Side chains at the interface of a nanobody and a DUF503 protein

The target, a DUF503 domain-containing protein: MTLATLRLELRVGNCESLREKRRRMQAIMSKLRQHFNVSITEDGRIDDPAHALLIVAVVGRTRRDTRETLDRVADAVAAYPRAELLSQVITEV

The starting binder, a nanobody: QVQLVESGGGLVQAGGSLRLSCAVSGRTSSVKAVGWFRQAPGKEREFVAGIGWIIDVTYVADSAKGRFTISRDNAKNSVYLQMDSLKPEDTALYYCAAAVRRPSGGYRRESDYGYWGQGTQVTVSS

The two are predicted to dock like this:
């Protein structure tokens, strides 16, 4: 049994306001929760209209399973056309 | 190891519609996105539209925005390009392609696509 986390740093481009950025981030997180069996939250930069930090957590049977899930989450986020993935860090607990 | 087969091309009058299909087979678990590209005679191949394979977030080039819609049928491993309000300048050989590497910037770059179909011809007459 393995617990792993993914920390994602994003540039959120072309937002006219902090409200628009927050709405876009909520939409992304909602889609991720629907598609993956993970826990997800923002971890800072809530008041930054151009950047976001996401934390994603998953429990699995093996380190391979948890890494595969988190890699797929990162792939999904990278596909969003108005979000640029700046960094990703996987930590196994 | 991914194969893509396009269908649905043909001849249509300006203002008309066509729906292109792309059947994806082989090692589909490695696919991260599917894109449609087109190449008119004497021109460079250009991006038209793309869709994520994991989450179906869509992405349409400015030249096709509002006229073309990309969608996906997960059960059939198929991707569709609905083309409405067609113009003679849309005449081209249309390719579907699969990306198996993580891109930056939303799968618009041709270099992110490692597997390609043979193409289907779309001809729009005036």
């Amino acid at each position: 049994m393995t617990l792993a986390t993914l920390r994602l740093e994003l540039r959120v481009g072309n937002c006219e306001s902090l409200r628009e950025k927050r709405r876009r981030m909520q939409a992304i997180m909602s889609k991720l929760r629907q598609h993956f069996n993970v826990s997800i939250t923002e971890d800072g930069r809530i008041d930054d209209p151009a950047h976001a930090l996401l934390i994603v957590a998953v429990v699995g049977r093996t380190r391979r399973d948890t890494r595969e899930t988190l890699d797929r989450v990162a792939d999904a986020v990278a596909a969003y056309p108005r979000a640029e993935l700046l960094s990703q860090v996987i930590t196994e607990v | 190891q991914v194969q893509l087969v396009e269908s649905g091309g043909g001849l249509v009058q300006a203002g008309g519609s066509l729906r292109l299909s792309c059947a994806v087979s082989g090692r589909t678990s490695s696919v991260k996105a599917v894109g449609w590209f087109r190449q008119a005679p004497g021109k460079e191949r250009e991006f038209v539209a793309g869709i994520g394979w994991i989450i179906d977030v869509t992405y349409v080039a400015d030249s096709a925005k509002g006229r073309f819609t990309i969608s996906r049928d997960n059960a059939k491993n198929s991707v569709y390009l609905q083309m409405d309000s067609l113009k003679p300048e849309d005449t081209a050989l249309y390719y579907c392609a699969a990306a198996v590497r993580r891109p930056s910037g939303g799968y618009r770059r041709e270099s992110d696509y490692g597997y390609w179909g043979q193409g289907t011809q779309v001809t729009v007459s005036s």

The site centered on two helical stretches of the target, I28 to H35 and D71 to A79. Beside them lay the loop residues F36, Y80 and P81 and strand residues including L85 and Q88. Numbering is sequential along each chain and follows no antibody scheme.

Nothing was measured in a lab: structures and outcomes alike were computer predictions. Each design made substitutions in the parent, the best binder so far, and was compared with it.

With I55P+Y107D, the binder was predicted to hold the target far less tightly. In the parent, I55 of CDR2 rested against the target's H35 and A76, and Y107 of CDR3 against its A79. The variant could not be placed reliably. Proline constrains the backbone and aspartate brings charge to a nonpolar contact, so either could have been responsible.

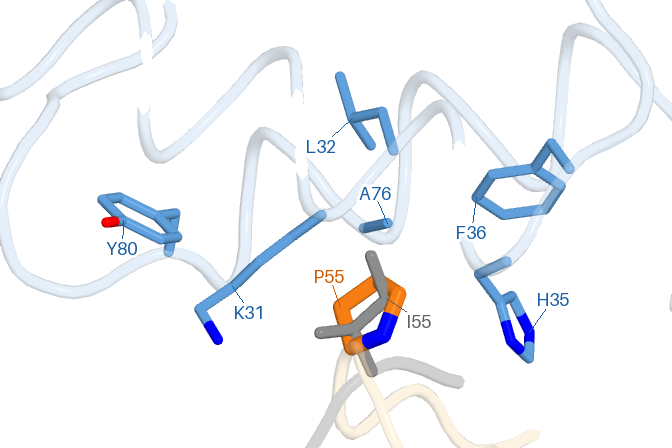
I55P near target residues H35 and A76, with the old side chain gray, the new one orange and the target's residues blue. Each close-up shows one of several predicted models, with close polar atoms joined by dashes; some don't hold up in repeat predictions, and the text doesn't count them.

Predicted binding by the I54K+Y107K variant trailed far behind the parent's. The binder's CDR2 residue I54 had nestled among the target's F36, R72, D75 and A76. Lysine there may have been repelled by R72, and lysine at 107 may have suited A79 poorly, but the two effects could not be separated.

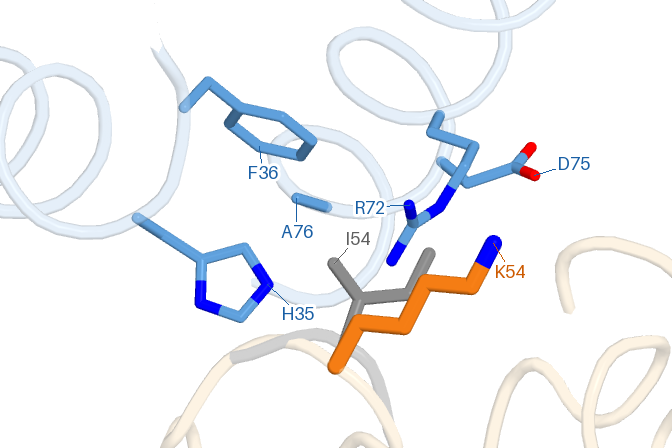
I54K, laid onto the parent's pose, with target residues F36, R72, D75 and A76.

The model estimated that I55Q+R102Y greatly diminished binding. The parent's R102, in CDR3, formed a salt bridge with the target's D75, hydrogen-bonded to Q88 and the backbone of D71, and lay against A74 and A78. Tyrosine could not supply its charge, and glutamine made position 55 polar. Either change might explain why no dependable arrangement emerged.

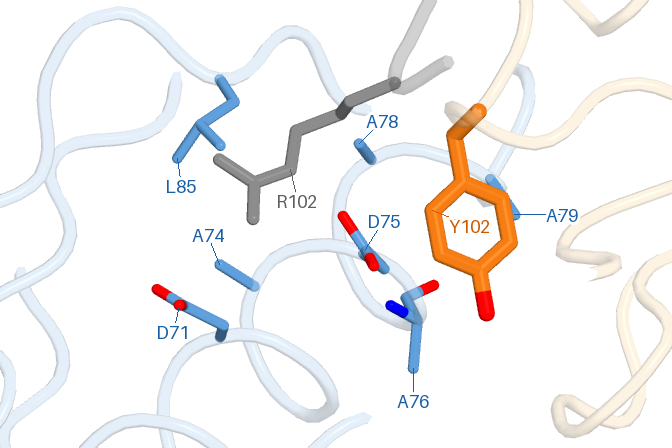
R102Y, laid onto the parent's pose, with target residues D71, A74, D75 and A78.

Given Y59H, predicted binding dropped steeply. The binder's Y59, in CDR2, had leaned on the target's P81. Aromatic rings often stack well against proline, and the smaller, more polar histidine perhaps made a poorer partner, although that lone contact hardly explained so large a loss.

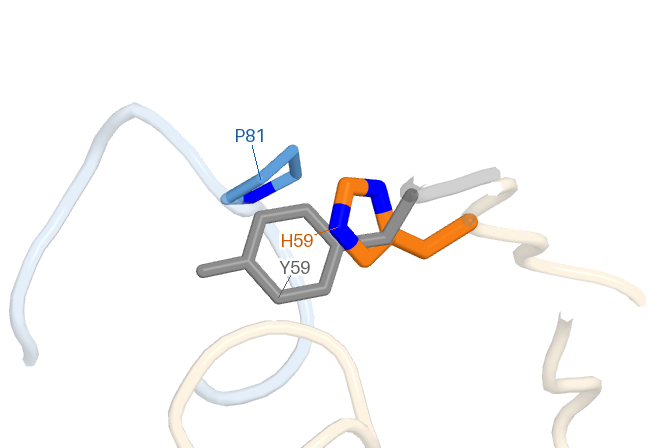
Y59H beside the target's P81.

Grafting I55P+Y59V onto the parent greatly loosened its modelled grip. The pair altered both the binder's contact with the target's H35 and A76 and its contact with P81, and the resulting complex was uncertain. Valine lacks tyrosine's ring and reach, but its share of the loss was unknown.

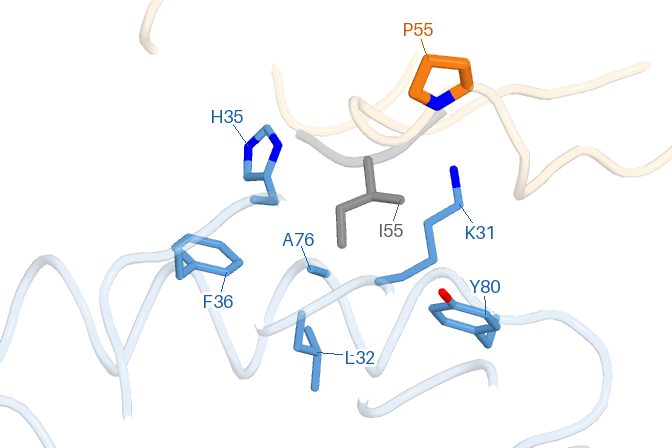
I55P, laid onto the parent's pose, with target residues H35 and A76.

I55L, when placed in the parent, shifted predicted binding sharply downward. Leucine matches isoleucine in size and greasiness but branches one carbon farther out. The model found no convincing fit for it, suggesting that shape mattered against the target's H35 and A76.

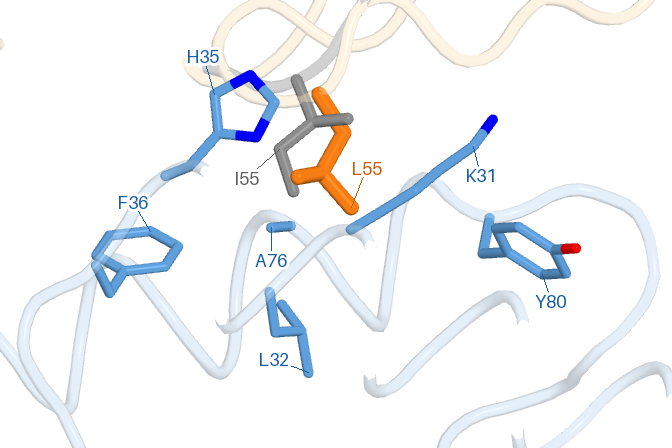
I55L with target residues K31, L32, H35 and A76.

With I55V, the binder appeared in the model to bind much less tightly. Valine keeps isoleucine's early branch but is one carbon shorter. Taken with the leucine result, this implied that the space by the target's H35 and A76 called for both the branching and the length.

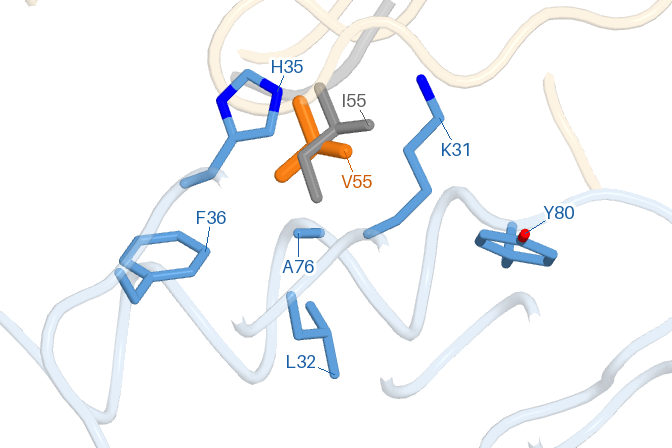
I55V with target residues L32, H35, F36 and A76.

Computed binding by the T58S+R102H variant fell well short of the parent's. The binder's T58, in CDR2, had only grazed the target's P81, whereas R102 had made several polar links. The missing arginine was the likelier cause, though this design alone could not show it.

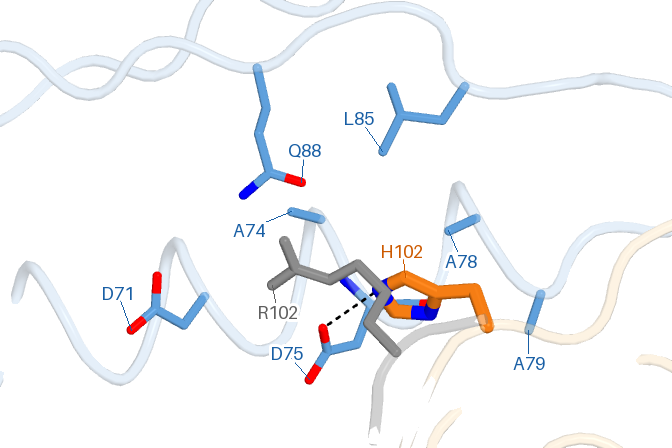
R102H with target residues D71, D75 and Q88.

The model estimated that V57K weakened binding severely. The parent's V57, in CDR2, sat against the target's Y80 and P81. Lysine had no trustworthy placement, plausibly because this largely nonpolar patch offered nothing to balance its charge.

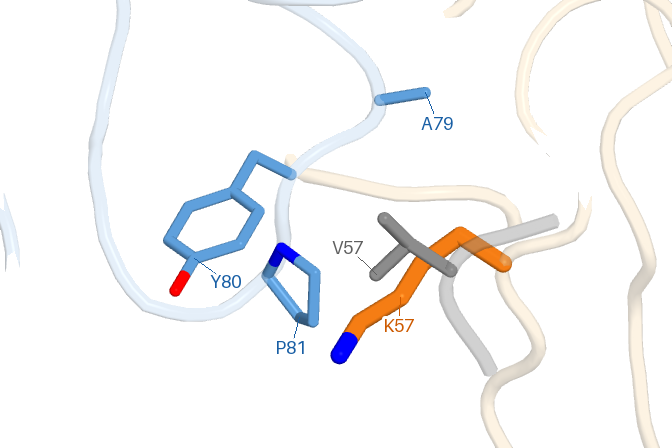
V57K with target residues A79, Y80 and P81.

Given R102H alone, expected binding fell heavily, so the loss did not require T58S. Histidine is shorter than arginine and mostly neutral. It probably could neither sustain the salt bridge to the target's D75 nor span the distance between D71 and Q88.

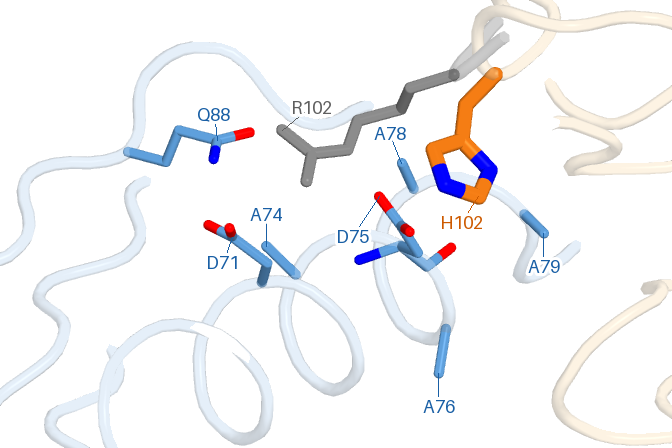
R102H with target residues D71, A74, D75 and Q88.

Grafting I55R onto the parent left its predicted grip much weaker. A long, charged side chain replaced the compact one that had met the target's H35 and A76. As with the other replacements here, poor shape was a likely cause, perhaps compounded by the target's positively charged K31 nearby.

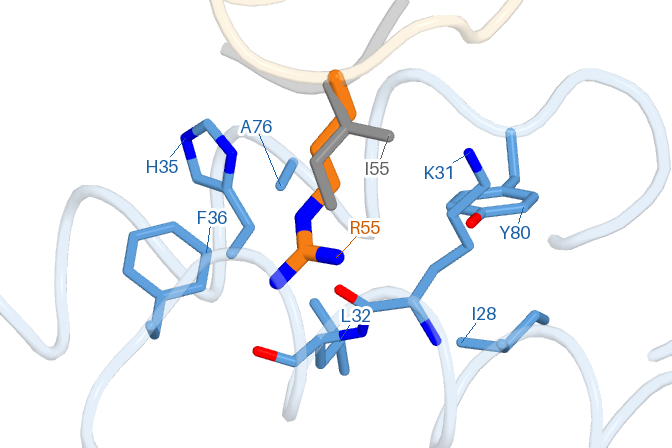
I55R, laid onto the parent's pose, with target residues K31, H35 and A76.

R102I, when placed in the parent, moved computed binding far in the unfavorable direction. Isoleucine might have covered the target's A74 and A78, but its side chain can form neither salt bridges nor hydrogen bonds. Nonpolar contact alone seemed insufficient here.

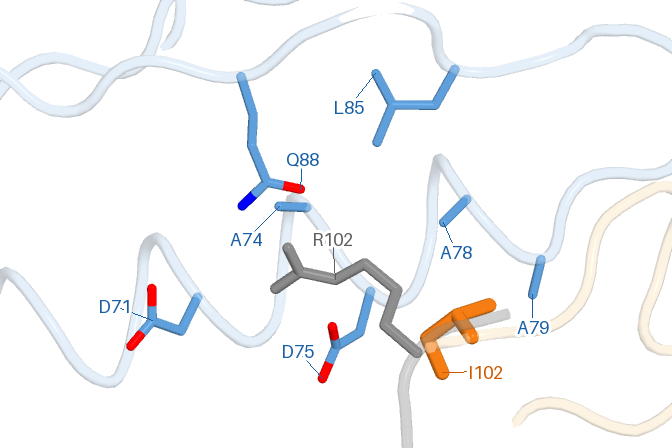
R102I with target residues A74, D75 and A78.

With I55T, the binder was expected to bind far less tightly, and its position on the target became unclear. Threonine resembles valine with a hydroxyl in place of one methyl group. It presumably left the space at the target's H35 and A76 underfilled while adding polarity.

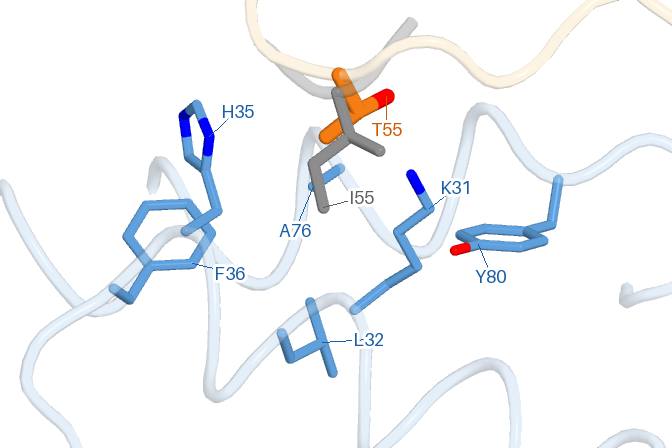
I55T, laid onto the parent's pose, with target residues H35 and A76.

Predicted binding by the P103S+S104P variant far surpassed that of the parent, and it became the new parent. Position 103 in CDR3 only brushed the target's A78, before and after. S104 had made no lasting contact, but P104 formed a hydrogen bond between its backbone and that of the target's strand residue L85. The binder's Y107 also gained contact with A78. Proline has no backbone NH to donate, so it may have helped by holding its carbonyl toward the strand. Neither substitution was tested alone, so the credit belonged to the pair.

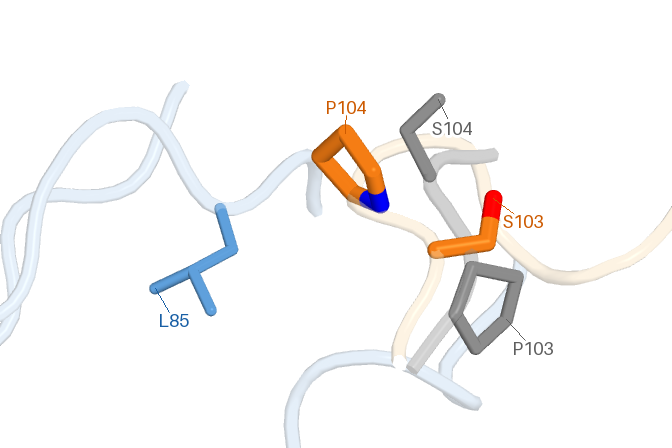
P103S+S104P with the target's L85.

The model estimated that K32S cut binding drastically relative to this new parent. The binder's K32, in CDR1, had formed a salt bridge with the target's D75, the same aspartate that R102 engaged. Serine is short and neutral, and no reliable complex was found, suggesting that the arginine alone was not enough.

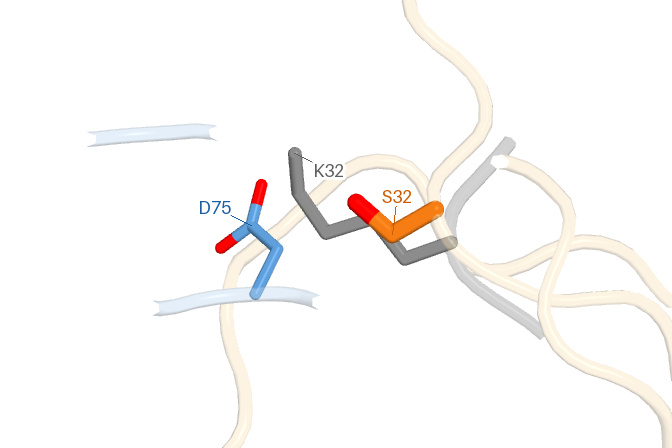
K32S beside the target's D75.

Given V57W, predicted binding rose, and the substitution was kept. In this parent, valine touched the target's A79, Y80 and P81. Tryptophan retained all three and also reached I28 and K31 on the other helix. Its broad ring probably covered more nonpolar surface, which suggested that lysine's trouble here had been charge rather than size. The gain came despite the loss of a backbone hydrogen bond between the binder's I54 and the target's H35.

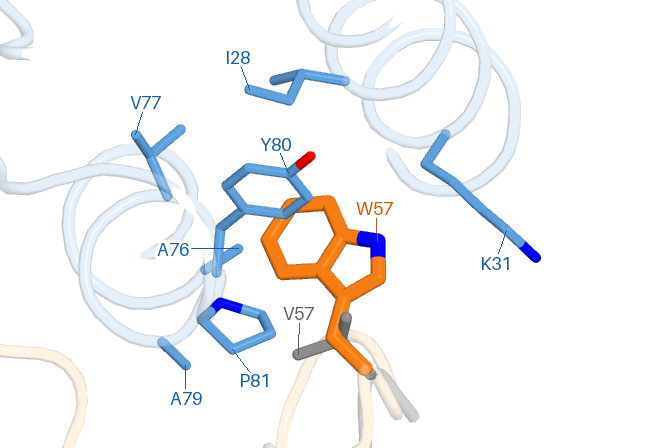
V57W with target residues I28, K31, A79, Y80 and P81.

The best design overall carried V57W+P103S+S104P and was predicted to bind far better than the starting nanobody, with a confidently modelled interface.

Its sequence: QVQLVESGGGLVQAGGSLRLSCAVSGRTSSVKAVGWFRQAPGKEREFVAGIGWIIDWTYVADSAKGRFTISRDNAKNSVYLQMDSLKPEDTALYYCAAAVRRSPGGYRRESDYGYWGQGTQVTVSS

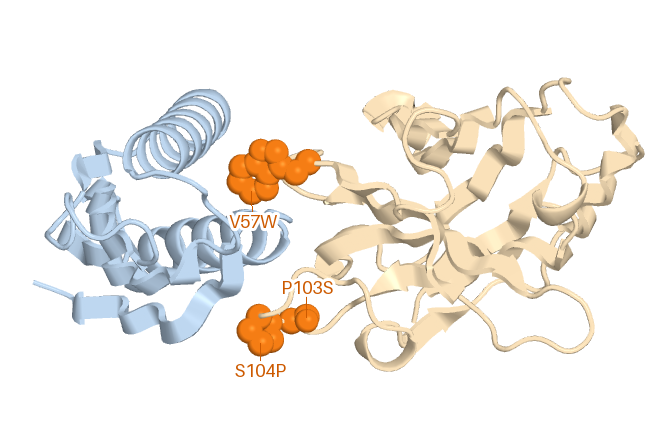
The final complex, with the target pale blue, the binder pale orange and the side chains that differ from the start as orange spheres.

For this target, the predictions favored two positive side chains at its D75: the binder's K32 and R102, with the arginine also bonding to the backbone of D71. They favored a nonpolar CDR2 face, with isoleucine specifically at 55 against the target's K31, L32, H35 and A76, tryptophan at 57 stretching from I28 to P81, and tyrosine at 59 on P81. In CDR3 they favored serine at 103 together with proline at 104, whose backbone met the target's L85.

The binder's I54 and Y107 also made interface contacts, but were changed only in pairs, so the case for keeping them was less direct. Its R108 hydrogen-bonded to the backbone of the target's P81 in the final model and was never varied. The predictions argued against removing either positive charge at D75, putting lysine at 57 or histidine at 59, and replacing I55 even with its closest chemical relatives.